The target is YjcQ protein, from bacteria.

Target sequence: MTNKEFILDSLIDDDEAFTQILEYFKLAAEIKISPLELKKMLNEMVEEGYLFINYAWKTERDEYPYSLTEKGRIAWNNIQNKNSNRNN

Starting binder, a nanobody numbered sequentially from its first residue: QVQLVESGGGLVRPGGSLRLSCAASGSSVSSYSMGWYRQAPGKQRELVARIQKSDRTIYADSVKGRFTISRDNAKNAVYLQMNSLKPEDTAVYYCNARNGRDYYSEYWGQGTQVTVSS

Here is the predicted structure of the unmutated complex.
């Protein structure tokens, strides 16, 4: 699972802010990411249209969360289809 | 408003087990991503385990294979089963409830002390 794929997966259940996504990388990913690398990748994914920053609310740490776009949800679904094909 | 009350902490010898409980009131735990955090003196609070709304679970590498998070919707509670405890697991453990759909909300319990000592 790439870092981009992990980011999509971390956002499918809920919108999550930078600090929360970083927590998920610390917990579950075989691949480690620095905070600078994560911030850069999140910016790239926003520019590529996979994510947007949701300015409707903030976390308790004053961070706006990221949300999946339709393109981001399609990308997540493609990952699940690949995993389903492997399991079949 | 969601209120979270932790229990089950205590003093235990290395290799022992404890089960932490987090009783929720004011809303259903099924509506939240639920987590256990811990904070040792002089250290930052760190995420230990999380059970997402979908029941997907995530564990810190340091506790994988030893700790298990679970949710009981009927009792409106979340649990952390801690086995094979080590001195480095000594910390205050906090329950957390988080929702990032429609609106953002986050709630914390007061914490329960776990001490692992010879």
């Amino acid at each position: 699972m790439t870092n981009k794929e992990f980011i999509l997966d971390s956002l499918i259940d809920d919108d999550e802010a930078f600090t929360q996504i970083l927590e998920y990388f610390k917990l579950a990913a075989e691949i480690k990411i620095s905070p600078l690398e994560l911030k850069k990748m999140l910016n790239e994914m926003v520019e590529e249209g996979y994510l947007f920053i949701n300015y409707a609310w903030k976390t308790e740490r004053d961070e706006y969360p990221y949300s999946l776009t339709e393109k981001g949800r399609i990308a997540w679904n493609n990952i699940q289809n690949k995993n389903s094909n492997r399991n079949n | 408003q969601v209120q979270l009350v932790e229990s089950g902490g205590g003093l235990v010898r290395p290799g022992g087990s404890l089960r932490l409980s987090c009783a929720a009131s004011g809303s259903s735990v099924s509506s939240y991503s639920m987590g256990w955090y811990r904070q040792a003196p002089g250290k930052q609070r760190e995420l230990v385990a999380r059970i997402q709304k979908s029941d997907r679970t995530i564990y810190a590498d340091s506790v994988k294979g030893r700790f298990t998070i679970s949710r009981d919707n009927a009792k409106n509670a979340v649990y952390l089963q801690m086995n094979s405890l080590k001195p480095e697991d000594t910390a205050v453990y906090y329950c957390n409830a988080r929702n990032g759909r429609d609106y953002y909300s986050e709630y914390w319990g007061q914490g329960t002390q776990v001490t692992v000592s010879s």

Every structure and every binding effect described here is a computed prediction; nothing was measured in a laboratory.

## Round 1: R98Q/Y104F

Both mutations fall in CDR3, the longest of the binder's variable loops. R98Q replaces a positively charged side chain with a neutral polar one, and Y104F removes a tyrosine's hydroxyl while keeping its ring. The model of the starting design is too uncertain to say what Arg98 or Tyr104 touches.

Together, the two changes are predicted to be deleterious, so the starting design stays the running best. The new pose is just as unclear. Losing a positive charge could hurt against a target with an acidic stretch from Asp13 to Glu16, but the pair cannot be separated.

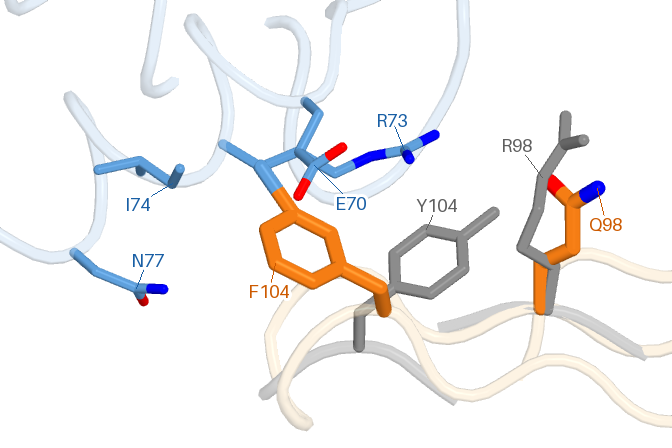
R98Q/Y104F, with the old binder laid onto the new pose: old side chains in gray, new ones in orange, and the target's Glu70, Arg73, Ile74 and Asn77 in blue. In every panel, a dashed line is a polar contact in that particular model; the description keeps to bonds found in a majority of the models.

## Round 2: K53Y

Lys53 sits in CDR2 of the binder. Here it becomes tyrosine, exchanging a flexible, positively charged chain for an aromatic ring. What the lysine touches in the running best is still unresolved.

This single mutation is predicted to be deleterious, and Lys53 is kept. Tyr53 has no reliable contacts either. The lost positive charge is a reasonable suspect, given the target's acidic stretch, but the model doesn't show it directly.

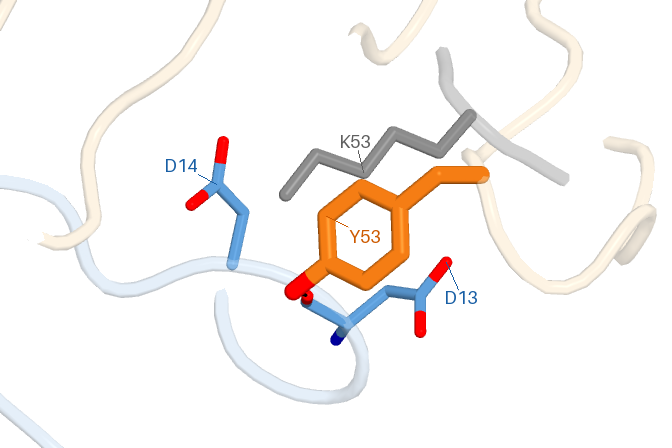
K53Y, drawn with the target's Asp13 and Asp14.

## Round 3: D102V/Y104N

Back in CDR3, D102V turns an acidic side chain into a small nonpolar one, while Y104N swaps a large aromatic residue for a small polar one. Neither original residue has a dependable contact in the model.

The combination is predicted to be neutral, and the running best does not change. With no clear pose before or after, the contacts offer no explanation. The two mutations might each do little, or one might offset the other.

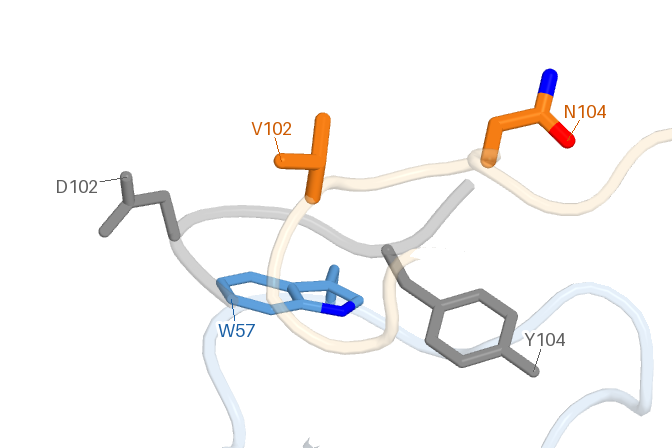
D102V/Y104N, with the old binder laid onto the new pose, beside the target's Trp57.

## Round 4: G100M/E106K

Gly100, in the middle of CDR3, has no side chain; G100M gives it a long, nonpolar one. Near the loop's end, E106K reverses a charge from negative to positive. The contacts of both positions remain unknown.

This pair is predicted to be deleterious and is not carried forward. The new side chains cannot be placed with any certainty. Added bulk at 100 and the reversed charge at 106 are both plausible causes, and nothing here tells them apart.

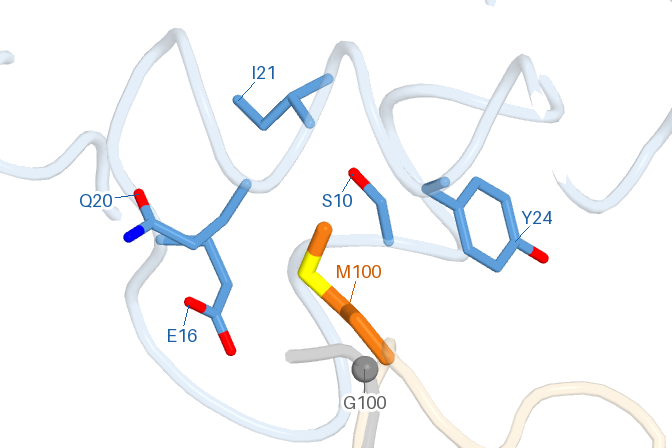
G100M, with the old binder laid onto the new pose, near the target's Ser10, Glu16, Gln20, Ile21 and Tyr24.

## Round 5: Y104R/E106D

Y104R replaces the CDR3 tyrosine with a long, positively charged arginine. E106D keeps the negative charge at 106 but shortens the side chain. Again, there is no trustworthy picture of what the original residues do.

The prediction for the two together is deleterious, leaving the running best in place. No clear contacts appear afterward. Position 104 loses its aromatic ring, which may matter, but the shorter acid at 106 could contribute too.

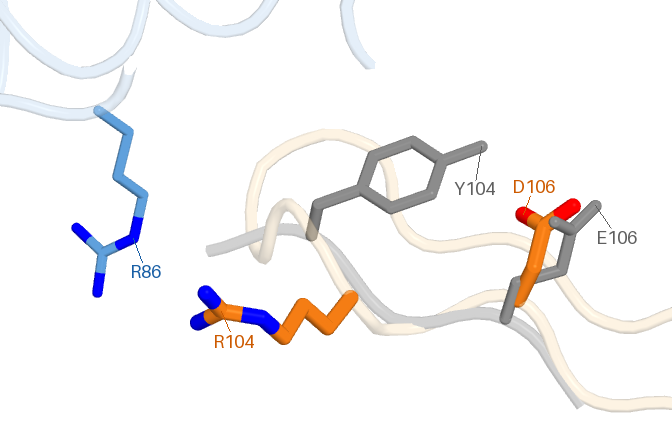
Y104R/E106D, with the old binder laid onto the new pose, and the target's Arg86.

## Round 6: N99Q/Y103H

N99Q lengthens a polar CDR3 side chain without changing its character. Y103H trades a tyrosine for histidine, a smaller and more polar aromatic. Neither Asn99 nor Tyr103 has a settled contact in the running best.

Predicted binding is neutral, and the original residues stay. The pose is no clearer than before, so the contacts can't explain the result. Both substitutions are fairly conservative, which is at least consistent with a small effect.

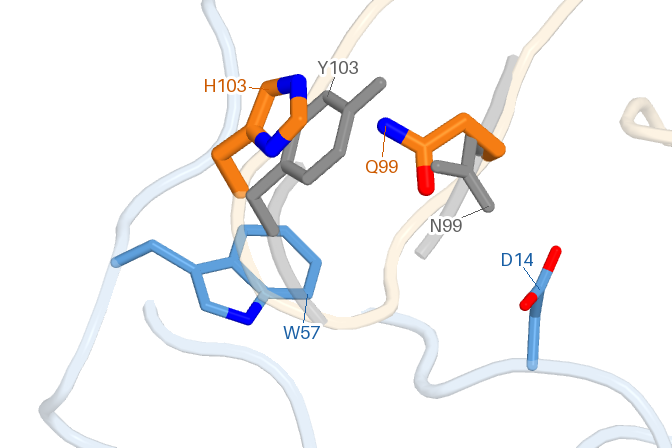
N99Q/Y103H, shown with the target's Asp14 and Trp57.

## Round 7: I58P

Ile58 lies at the end of CDR2. The mutation to proline keeps the position nonpolar but makes the side chain more compact. The isoleucine's own contacts are unresolved.

I58P is predicted to be beneficial, and it is carried forward. A usable pose now emerges, with Pro58 resting against the target's Tyr24. A compact nonpolar residue plausibly suits that aromatic neighbor, although without a clear earlier pose, its advantage over isoleucine stays open.

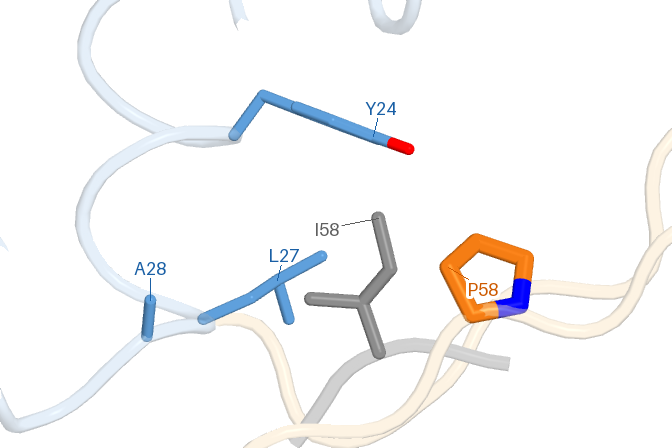
I58P, beside the target's Tyr24, Leu27 and Ala28.

## Round 8: R98T

With a clearer model, Arg98 in CDR3 can be seen forming salt bridges with the target's Glu16 and Glu23 and lying against Gln20. R98T replaces it with a short, uncharged, polar side chain.

On its own, this mutation is predicted to be deleterious, so Arg98 remains. No reliable contacts are seen for Thr98. The likely reason is charge: threonine cannot form a salt bridge with either glutamate.

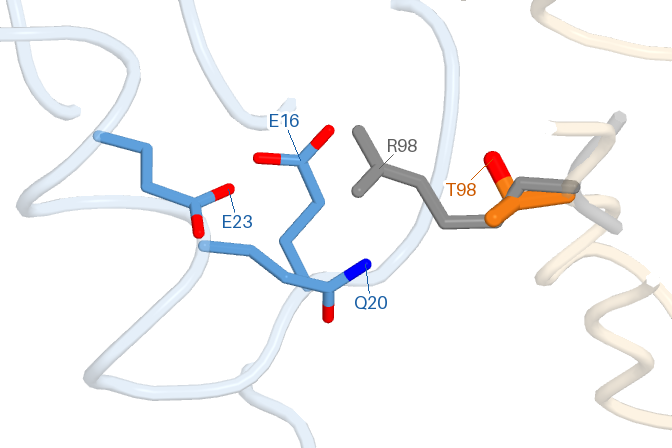
R98T, with the target's Glu16, Gln20 and Glu23.

## Round 9: G100V/R101F

In the running best, Gly100 makes a backbone-to-backbone hydrogen bond with the target's Asp15. The side chain of Arg101 hydrogen bonds to the backbone of Asp13, while its positive charge sits uncomfortably near the target's Arg73. G100V adds a branched nonpolar side chain, and R101F replaces the charge with an aromatic ring.

The pair is predicted to be strongly deleterious, and both original residues are kept. The earlier contacts are no longer confidently seen. Two nonpolar side chains are a poor match for the acidic surroundings of Asp13 to Asp15, but the damage can't be divided between them.

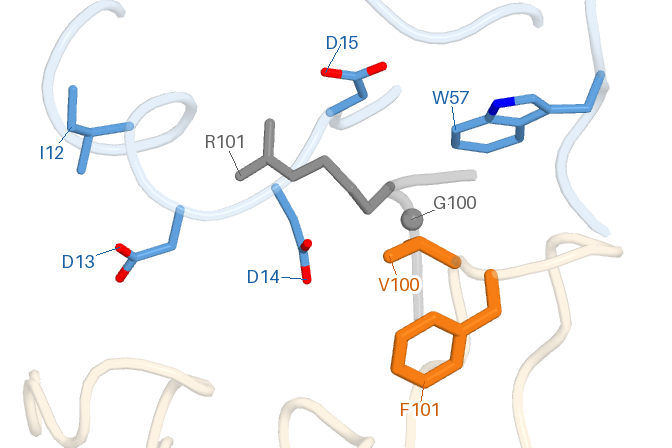
G100V/R101F, laid onto the earlier design's pose, near the target's Ile12, Asp13, Asp14, Asp15 and Trp57.

## Round 10: Y104L

Tyr104 in the running best lies across a loop patch of the target made of Trp57, Lys58, Thr59 and Glu60. Y104L leaves a nonpolar side chain there but removes the aromatic ring and the hydroxyl.

Alone, Y104L is predicted to be strongly deleterious, and the tyrosine stays. Leu104 has no confidently placed contacts. The smaller, non-aromatic side chain probably covers this patch less well, Trp57 in particular.

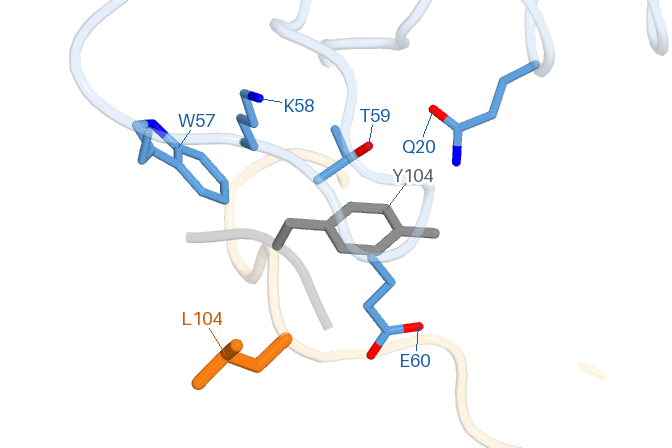
Y104L, with the target's Gln20, Trp57, Lys58, Thr59 and Glu60.

## Round 11: D102M/Y104N

Asp102 makes only a slight contact with the target's Trp57, while Tyr104 still covers Trp57, Lys58, Thr59 and Glu60. D102M introduces a long nonpolar side chain, and Y104N a small polar one.

The pair is predicted to be deleterious, so the running best holds. Neither new residue has a clear contact. Losing the ring at 104 is a natural suspect, since Asp102 had little contact to lose, but the two changes are not tested separately.

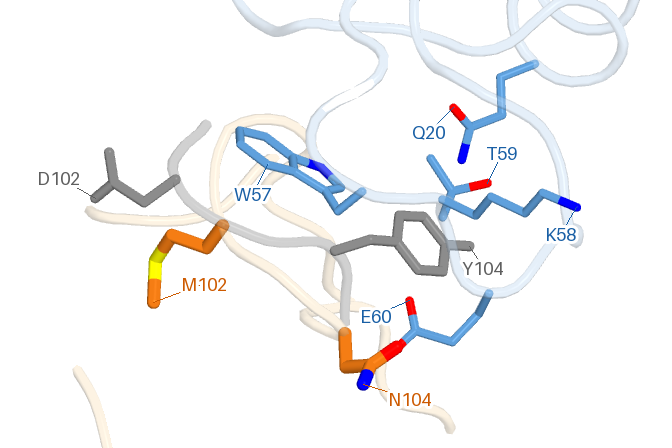
D102M/Y104N, with the target's Gln20, Trp57, Lys58, Thr59 and Glu60.

## Round 12: Q52Y/R101K

Gln52, in CDR2, rests against the target's Asp13. Arg101, in CDR3, hydrogen bonds through its side chain to the backbone of Asp13 and sits close to the like-charged Arg73. Q52Y brings in a large aromatic side chain, and R101K keeps the positive charge on a different group.

Together they are predicted to be strongly beneficial, and both are carried forward. Tyr52 now reaches Asp14 as well as Asp13, and the backbone of Lys101 hydrogen bonds to Trp57. Elsewhere, Leu47 loses its contact with Glu23, and Lys53 its salt bridge with Asp14. The larger Tyr52 may compensate by covering more of the acidic loop, though the gain can't be assigned to either mutation.

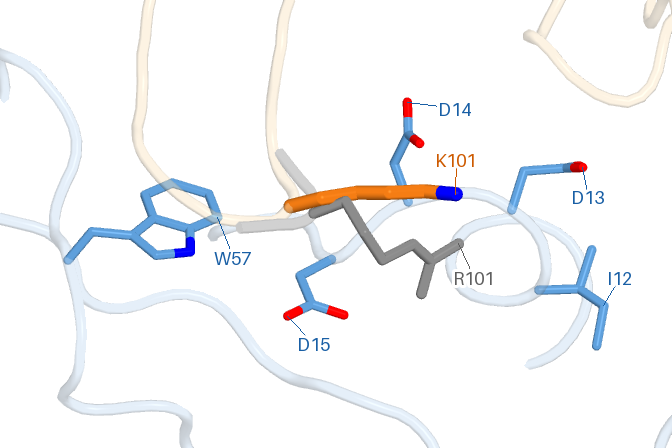
R101K, near the target's Ile12, Asp13, Asp14, Asp15 and Trp57.

## Round 13: S33Y/D102Q

Ser33, in CDR1, just reaches the target's Asp14, and Asp102 has its slight contact with Trp57. S33Y puts a bulky ring where there was a tiny polar side chain; D102Q removes a negative charge while staying polar.

The prediction is strongly deleterious, and neither mutation is kept. Both light contacts disappear from the confident picture. Tyrosine's size may be too much for position 33, but D102Q could share the blame.

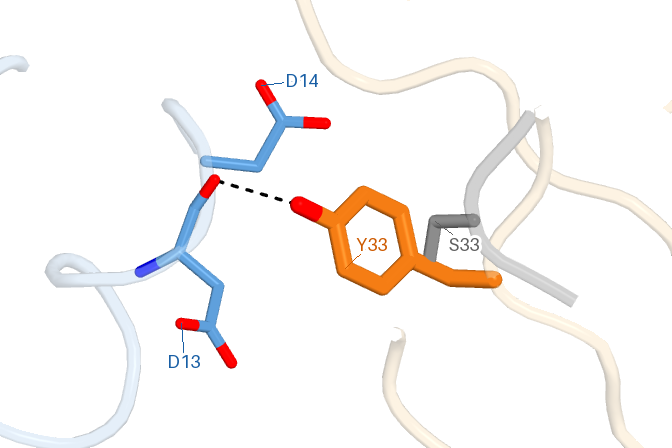
S33Y, beside the target's Asp13 and Asp14.

## Round 14: P58L/D102S

Pro58 still rests against the target's Tyr24, and Asp102 still makes slight contact with Trp57. P58L offers a larger nonpolar side chain, and D102S a small, uncharged polar one.

This combination is predicted to be strongly deleterious and is dropped. Yet Leu58 touches both Tyr24 and Leu27, Ser102 keeps the slight Trp57 contact, and salt bridges appear from Lys53 to Asp14 and from Lys101 to Asp15. Against that, Tyr52 leaves Asp14, Arg56 loses a hydrogen bond to Tyr24, and Asp61 loses a backbone-to-backbone one with Leu27. These mixed changes don't clearly explain so large a drop.

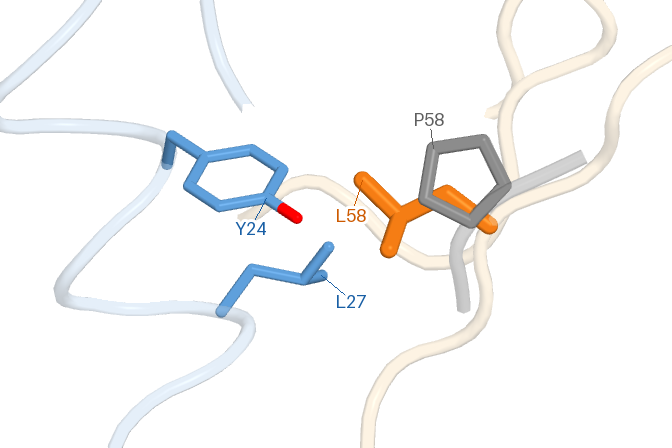
P58L, with the target's Tyr24 and Leu27.

## Round 15: P58I

This mutation returns position 58 to the isoleucine of the starting design, now alongside Tyr52 and Lys101. Pro58 touches the target's Tyr24; isoleucine is bulkier but equally nonpolar.

P58I is predicted to be neutral, and proline stays in the running best. Ile58 reaches Leu27 as well as Tyr24, and Ser33 gains a hydrogen bond to Asp14, while Arg56 loses its hydrogen bond to Tyr24. Gains and losses may roughly cancel. Proline's earlier advantage therefore seems to depend on the rest of the binder.

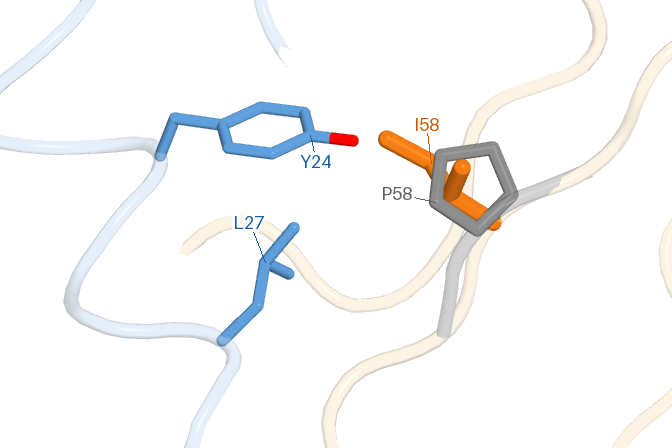
P58I, with the target's Tyr24 and Leu27.

## Round 16: G100N/Y104F

Gly100 holds its backbone-to-backbone hydrogen bond with the target's Asp15, and Tyr104 covers Trp57, Thr59 and Glu60. G100N adds a compact polar side chain, while Y104F keeps the ring but drops the hydroxyl.

The pair is predicted to be beneficial, and both mutations are carried forward. Asn100 hydrogen bonds to Asp14 through its backbone, to the backbone of Asp15 through its side chain, and to Gln20; it also lies against Asp15 and Trp57. Phe104, by contrast, keeps only a light touch on Trp57. Tyr52 gains a hydrogen bond to Glu16 but leaves Asp14, and Arg98 loses its salt bridge with Glu23. Asn100's polar contacts are the likelier source of the gain, though the pair was not split.

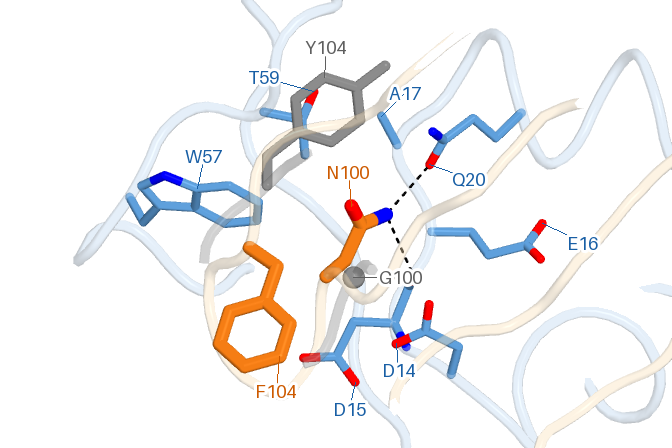
G100N/Y104F, with the target's Asp14, Asp15, Glu16, Ala17, Gln20, Trp57 and Thr59.

## The final design

The overall best is the round 16 design, which carries Q52Y, I58P, G100N, R101K and Y104F. It is predicted to bind far better than the starting design, with moderate confidence in its modelled interface.

Final binder sequence: QVQLVESGGGLVRPGGSLRLSCAASGSSVSSYSMGWYRQAPGKQRELVARIYKSDRTPYADSVKGRFTISRDNAKNAVYLQMNSLKPEDTAVYYCNARNNKDYFSEYWGQGTQVTVSS

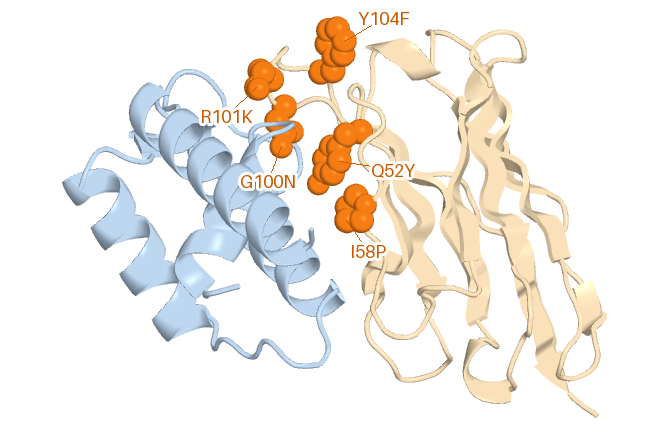
The whole final complex, with the target in pale blue, the binder in pale orange, and the side chains that differ from the start as orange spheres.

## What this target wants from a binder

The predictions favor a binder that answers the target's acidic stretch, Asp13 to Glu16, with positive charge and polar groups. Arg98 is the clearest case: it pairs with Glu16 in the final model, and losing its charge is predicted to hurt, even as a lone change. Arg56, never varied, forms salt bridges with Asp9 and Asp13. Lysine is favored at 101 and tyrosine at 52, but those two arrived together.

At position 100, the predictions favor small and polar: asparagine did well, while methionine and valine did poorly, each alongside another mutation. Position 58 needs a nonpolar side chain against Tyr24 and Leu27. Proline and isoleucine are near equals in the later design, and leucine's poor showing came with D102S.

Around Trp57, an aromatic residue at 104 looks safest. Leucine alone is strongly disfavored, whereas phenylalanine's results depend on its partner mutation. Tyr103 also touches Trp57, although the one change tried there, paired with N99Q, was neutral.

The predictions advise against giving up positive charge at 98 or 53, and against nonpolar bulk at 100. They also urge caution with a large side chain at 33 and with changes at 102 and 106, where only paired mutations were tried and none helped.